User: How does a nanobody grip a site where nonpolar helix surfaces sit beside polar and acidic groups that are costly to pull out of water? The target is a response regulator transcription factor from Cupriavidus, possibly just one domain of it.

Target sequence: MPNPSTLVPLISVVEDDPGVRTALGGLIRSLRLPVALYATPRAFLQSAKLAATTCLIADIELPLMSGFALYASLLAAGYRMPVIFMTAAADDACREQAALLHAAALLEKPFLPSAMVGAIEHALAISPS

Starting nanobody: QVQLVESGGGLVQAGGSLRLSCAASGFTHDLYTVYWYRQAPGKEREWVAAILWIIGSTRYADSVKGRFTISRDNAKNTVYLQMNSLKPEDTAVYYCNVLDILSGRSSKSYWGQGTQVTVSA

Advisor: It has to cover the nonpolar surface while giving buried polar groups new partners. In the starting design, the CDR2 loop rests on the target's helices around Ala76 and Leu100, CDR1 reaches Ala69 and Gln97, and CDR3 meets loops carrying Ser66, Glu61 and Asp91. Numbering is sequential along each chain, with no antibody scheme.

All structures and binding outcomes here are computed, not measured. Each candidate is built on the incumbent, the best design so far, and compared with it.

User: What does G56A do in CDR2?

Advisor: The modelled interface improves, and this candidate becomes the incumbent. Neither Gly56 nor Ala56 makes steady contact with the target, so contacts do not explain the gain. Alanine allows fewer backbone conformations and may steady the loop.

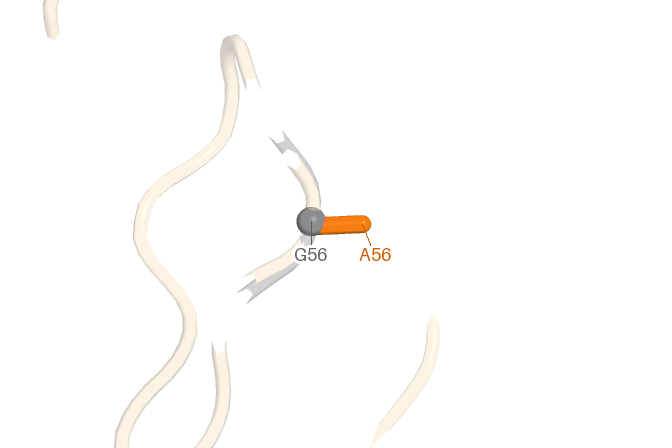
G56A is shown with no target residue near enough to draw, in the close-up colours of gray for the old side chain, orange for the new and blue for the target. The close-ups each come from a single predicted structure, whose polar contacts are dashed; some don't hold up in repeat predictions, and the text doesn't count them.

User: And L31E in CDR1?

Advisor: It is expected to reduce affinity and is not kept. Leu31 lies against the target's Ala69, and glutamate keeps that contact. An alanine methyl offers a carboxylate no partner, so the likely cost is partly shielding a charge from water.

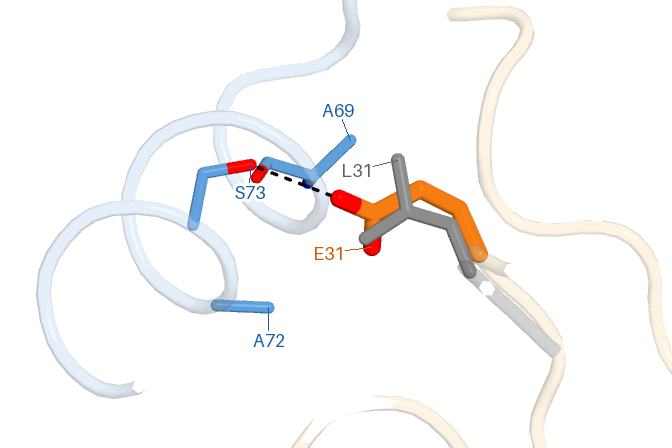
L31E is shown with the target's Ala69, Ala72 and Ser73.

User: What about A50V in CDR2 together with G104N in CDR3?

Advisor: The pair is far less likely to bind, by the model, which finds no reliable pose. In the incumbent, Ala50 sits against the target's Leu100 and Gly104 grazes its Ser66. Valine might crowd the first spot, or asparagine disturb the loop at the second, but their effects cannot be separated.

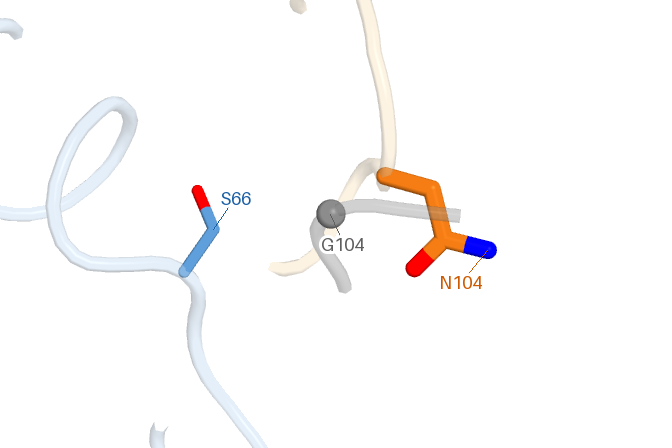
G104N is shown with the target's Ser66.

User: How does I55R fare in CDR2?

Advisor: The modelled interface deteriorates sharply, leaving no dependable binding arrangement. Ile55 normally rests on the target's Leu75 and Ala76. That nonpolar helix surface probably cannot accommodate a long, charged side chain.

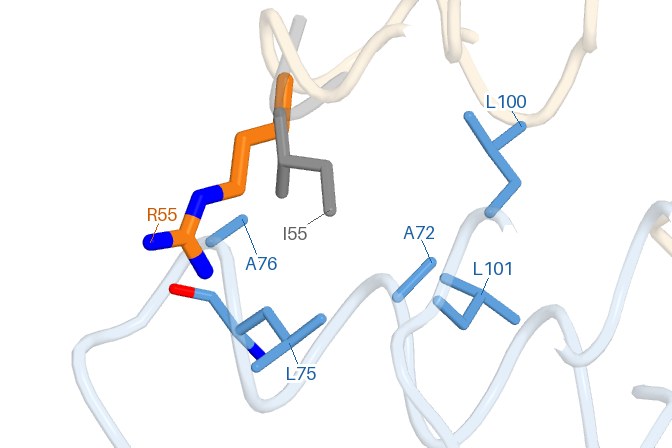
I55R is shown with the target's Ala72, Leu75, Ala76, Leu100 and Leu101.

User: What happens with T33L in CDR1?

Advisor: A large drop in affinity is expected, and the complex is no longer predicted with confidence. Thr33 hydrogen-bonds to the target's Gln97 and lies against both Gln97 and Leu100. Leucine removes the hydroxyl and adds bulk, either of which could upset that fit.

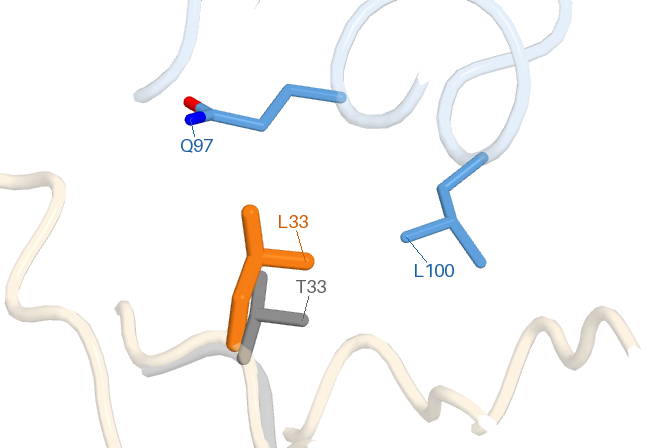
T33L is shown with the target's Gln97 and Leu100.

User: And I101K in CDR3?

Advisor: By the model, this candidate is much less likely to bind, and its placement is uncertain. The binder's Ile101 hydrogen-bonds through its backbone to the target's Ser66 and presses its side chain against Phe68. Lysine has the same backbone groups, so the trouble presumably lies in the side chain's shape or charge.

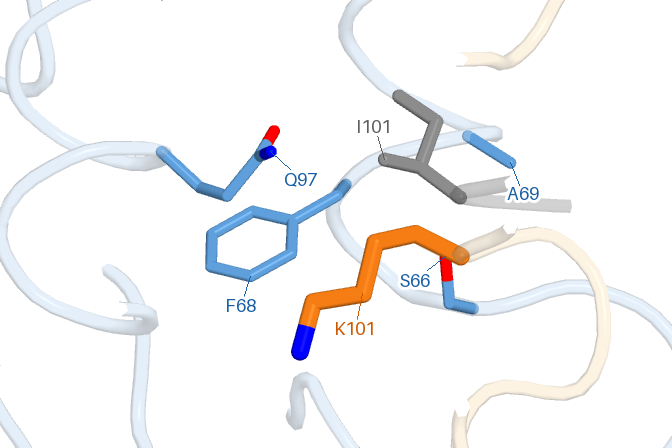
I101K is shown with the target's Ser66, Phe68, Ala69 and Gln97.

User: What does I101L do at the same position?

Advisor: It too is expected to reduce affinity greatly, with no trustworthy pose. Leucine matches isoleucine in size and nonpolar character, so charge cannot account for both results. Isoleucine branches at the beta carbon, next to the backbone, which may both fit the target's Phe68 and orient the loop toward Ser66.

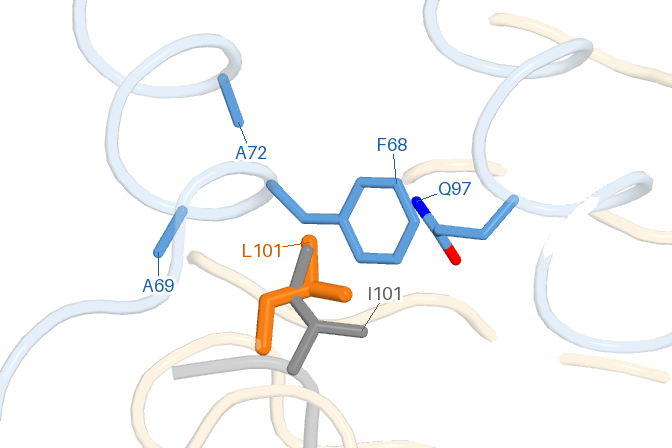
I101L is shown with the target's Phe68, Ala69, Ala72 and Gln97.

User: How about its neighbour, with L102V?

Advisor: The modelled interface deteriorates, so leucine stays. The backbone of the binder's Leu102 hydrogen-bonds to both the backbone and the side chain of the target's Ser66. Valine keeps only the backbone pairing. Beta branching here may shift the loop enough to spoil the other bond.

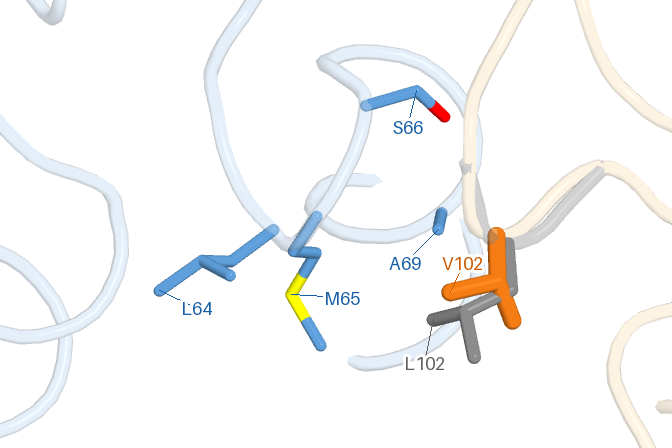
L102V is shown with the target's Leu64, Met65, Ser66 and Ala69.

User: Back in CDR1, what does T33A give?

Advisor: It gives a design far less likely to bind, by the model, with no convincing complex. Alanine cannot make Thr33's side-chain hydrogen bond to the target's Gln97 and offers less surface to Leu100. Since larger and smaller nonpolar replacements both fare badly, the missing hydroxyl is a plausible common cause.

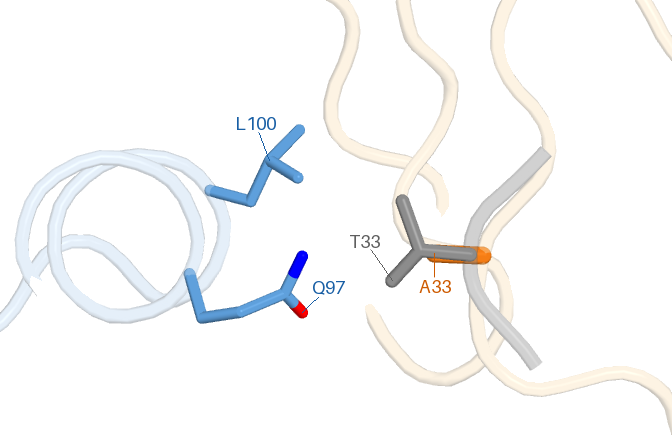
T33A is laid onto the earlier design's pose, with the target's Gln97 and Leu100.

User: And I55S in CDR2?

Advisor: Affinity is expected to fall steeply, and no pose is credible. Serine is small and polar, and would probably leave the target's Leu75 and Ala76 poorly covered. Like arginine, it cannot reproduce isoleucine's compact hydrocarbon surface.

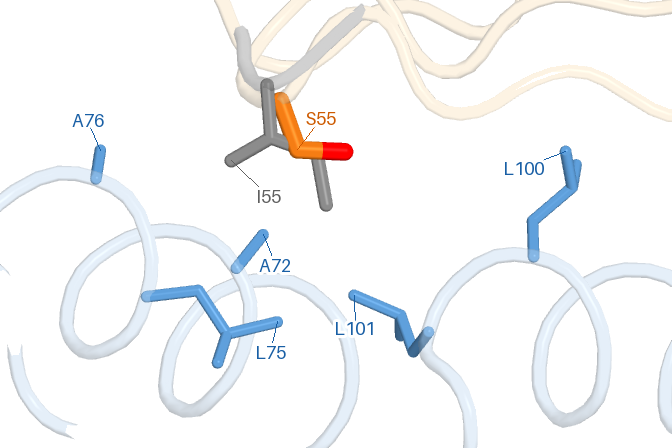
I55S is laid onto the earlier design's pose, with the target's Ala72, Leu75, Ala76, Leu100 and Leu101.

User: What comes of S103H with S109T, both in CDR3?

Advisor: The modelled interface improves, and both mutations join G56A in the incumbent. Ser103 only brushes the target's Ser66, whereas His103 settles against Leu64. The binder's Leu102 also gains contact with the target's Met65. Position 109 has no steady target contact before or after. Wider coverage of this target loop is a plausible explanation, though neither mutation is tested alone.

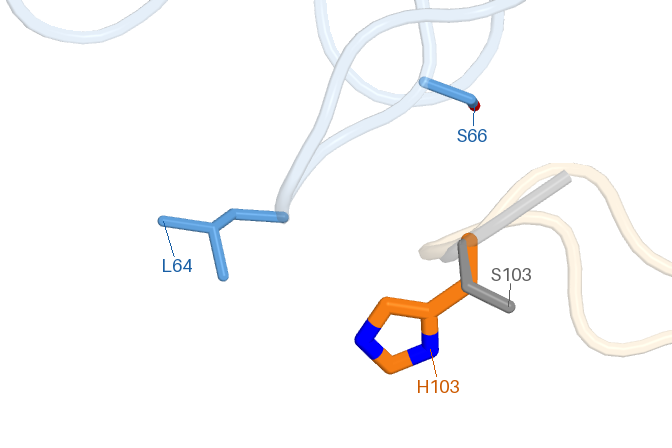
S103H is shown with the target's Leu64 and Ser66.

User: How does I101G compare with that incumbent?

Advisor: It is much less likely to bind, by the model, and cannot be placed reliably. Glycine removes the side chain that meets the target's Phe68 and may loosen the backbone that bonds to Ser66. Together with lysine and leucine, it suggests a need for isoleucine's particular shape.

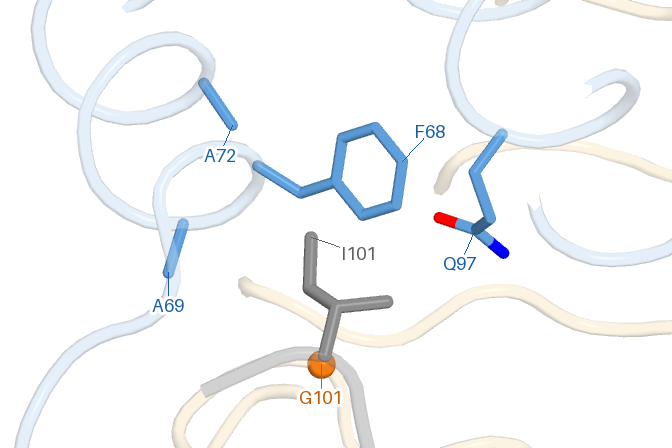
I101G is shown with the target's Phe68, Ala69, Ala72 and Gln97.

User: What about I55L?

Advisor: The modelled interface deteriorates severely, again without a well-supported pose. Leucine could in principle cover the target's Leu75 and Ala76, so nonpolar character alone seems insufficient. All the replacements at binder position 55 lack isoleucine's beta branch, which points to a close fit of shape.

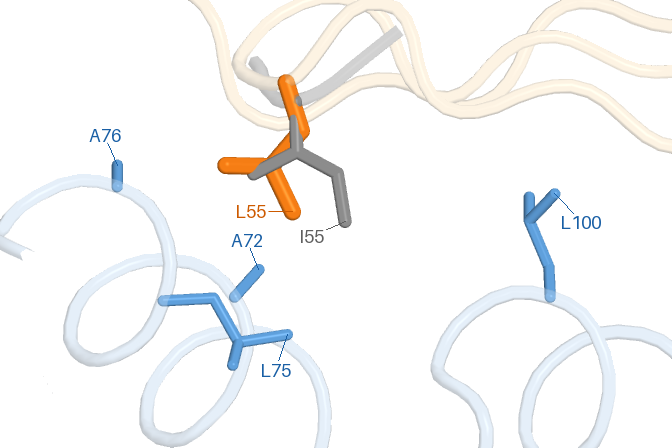
I55L is shown with the target's Ala72, Leu75, Ala76 and Leu100.

User: And S57H, further along CDR2?

Advisor: That mutation is expected to reduce affinity and is set aside. Ser57 hydrogen-bonds to the target's Leu100 backbone and to its His102. Histidine keeps the first bond but merely leans on His102. Elsewhere, the binder's Thr33 gains contact with the target's Leu100, while His103 loses Leu64. The larger ring may shift the nanobody as well as costing a polar interaction.

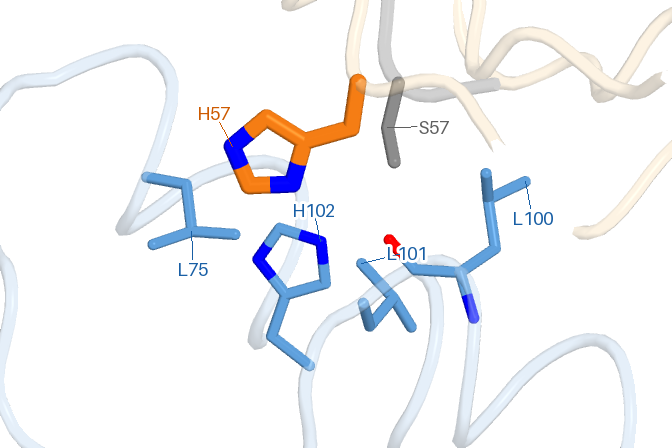
S57H is shown with the target's Leu75, Leu100, Leu101 and His102.

User: What do L99I and G104D do together in CDR3?

Advisor: They make binding far less likely, by the model, and leave the complex unresolved. In the incumbent, Leu99 lies against the target's Gln97, and Gly104 skims Ser66. A beta branch at 99 could distort the loop, and aspartate brings negative charge toward an acidic part of the target. Either or both could be responsible.

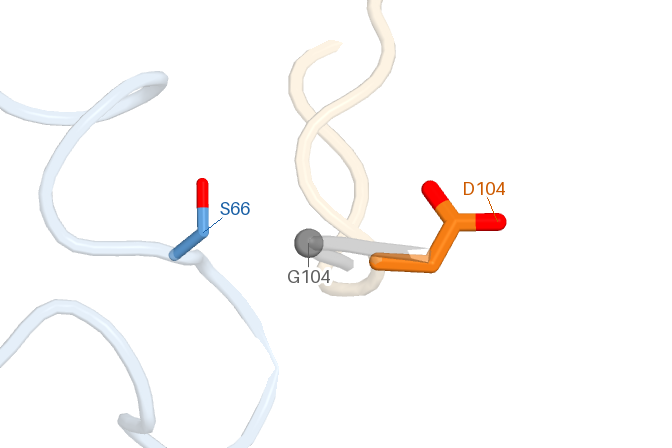
G104D is shown with the target's Ser66.

User: And L99K on its own?

Advisor: It is expected to enhance affinity and enters the incumbent. Lys99 gives up leucine's contact with the target's Gln97 and makes no steady replacement. The binder's Ile101 now touches Gln97, while Thr33 stops packing against that residue and Tyr35 loses its hydrogen bond to it. These contacts do not clearly explain the gain, though a flexible lysine may let the neighbouring residues settle differently.

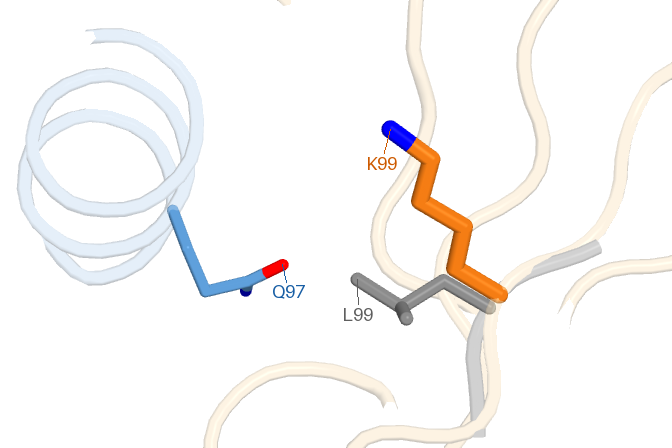
L99K is shown with the target's Gln97.

User: What about R59L, at the end of CDR2, with G104D?

Advisor: The modelled interface deteriorates, and the incumbent stands. Leu59 keeps arginine's contacts with the target's Ala99 and Leu100 and adds Glu96. Asp104 lightly touches the target's Ile60, Glu61, Leu62 and Ser66, while the binder's Leu102 loses Met65. Removing a positive charge near Glu96 and adding a negative one near Glu61 could each hurt. A pose survives, so Asp104 does not always abolish the predicted complex.

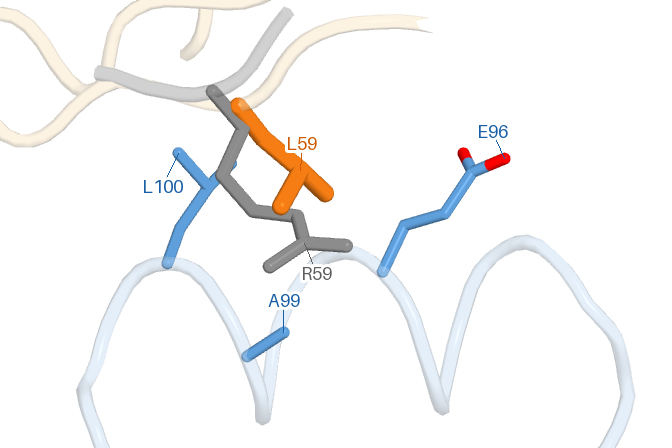
R59L is shown with the target's Glu96, Ala99 and Leu100.

User: How do G104T and R105L fare in CDR3?

Advisor: This pair is expected to reduce affinity substantially and is not adopted. Thr104 packs against the target's Ile60 and Ser66, where glycine only grazes Ser66. Arg105 forms salt bridges with the target's Glu61 and Asp91, touches Ala89 and hydrogen-bonds to its backbone, whereas Leu105 holds no steady contact. Losing that network is the likeliest cause, although threonine's share is unknown.

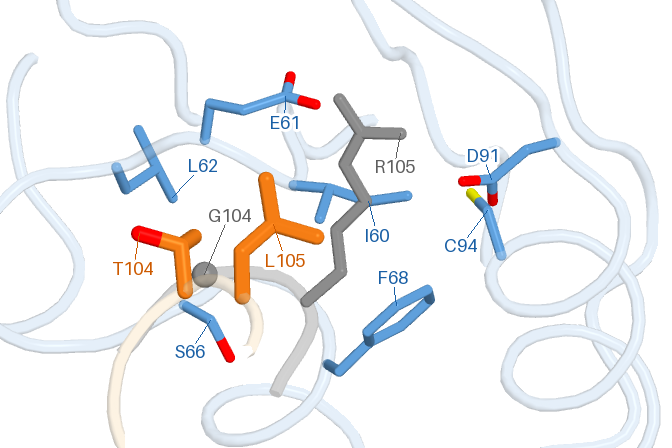
R105L and G104T are shown with the target's Ile60, Glu61, Leu62, Ser66, Phe68, Asp91 and Cys94.

User: Which design comes out best overall?

Advisor: It is the one carrying G56A, L99K, S103H and S109T. By the model, it is far more likely to bind than the starting nanobody, and its interface is predicted with confidence.

Final sequence: QVQLVESGGGLVQAGGSLRLSCAASGFTHDLYTVYWYRQAPGKEREWVAAILWIIASTRYADSVKGRFTISRDNAKNTVYLQMNSLKPEDTAVYYCNVKDILHGRSSKTYWGQGTQVTVSA

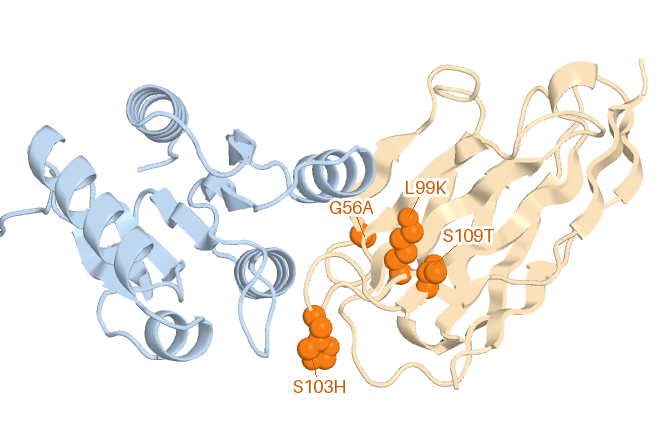
The whole final complex is shown with the target pale blue, the binder pale orange and side chains that differ from the start as orange spheres.

User: So what does this target want from a binder?

Advisor: The predictions favor closely fitted nonpolar side chains flanked by specific polar partners. They favor isoleucine at binder position 55, against the target's Leu75 and Ala76, and at 101, against Phe68 and Gln97. Small hydroxyl residues suit the polar contacts: Thr33 for the target's Gln97, and Ser57 for its Leu100 backbone and His102. The binder's Ile101 and Leu102 hold Ser66 through their backbones, and Arg105 appears to be the natural partner for the acidic Glu61 and Asp91.

The gains come around this core, with Ala56, Lys99 and the His103 and Thr109 pair, of which only histidine steadily touches the target. The predictions argue against swapping either isoleucine, even for leucine, removing the hydroxyl at 33, enlarging Ser57, shortening Leu102 to valine or putting an acid against the target's Ala69. They also lean toward keeping Ala50, Arg59, Gly104 and Arg105, although that evidence comes only from paired mutations.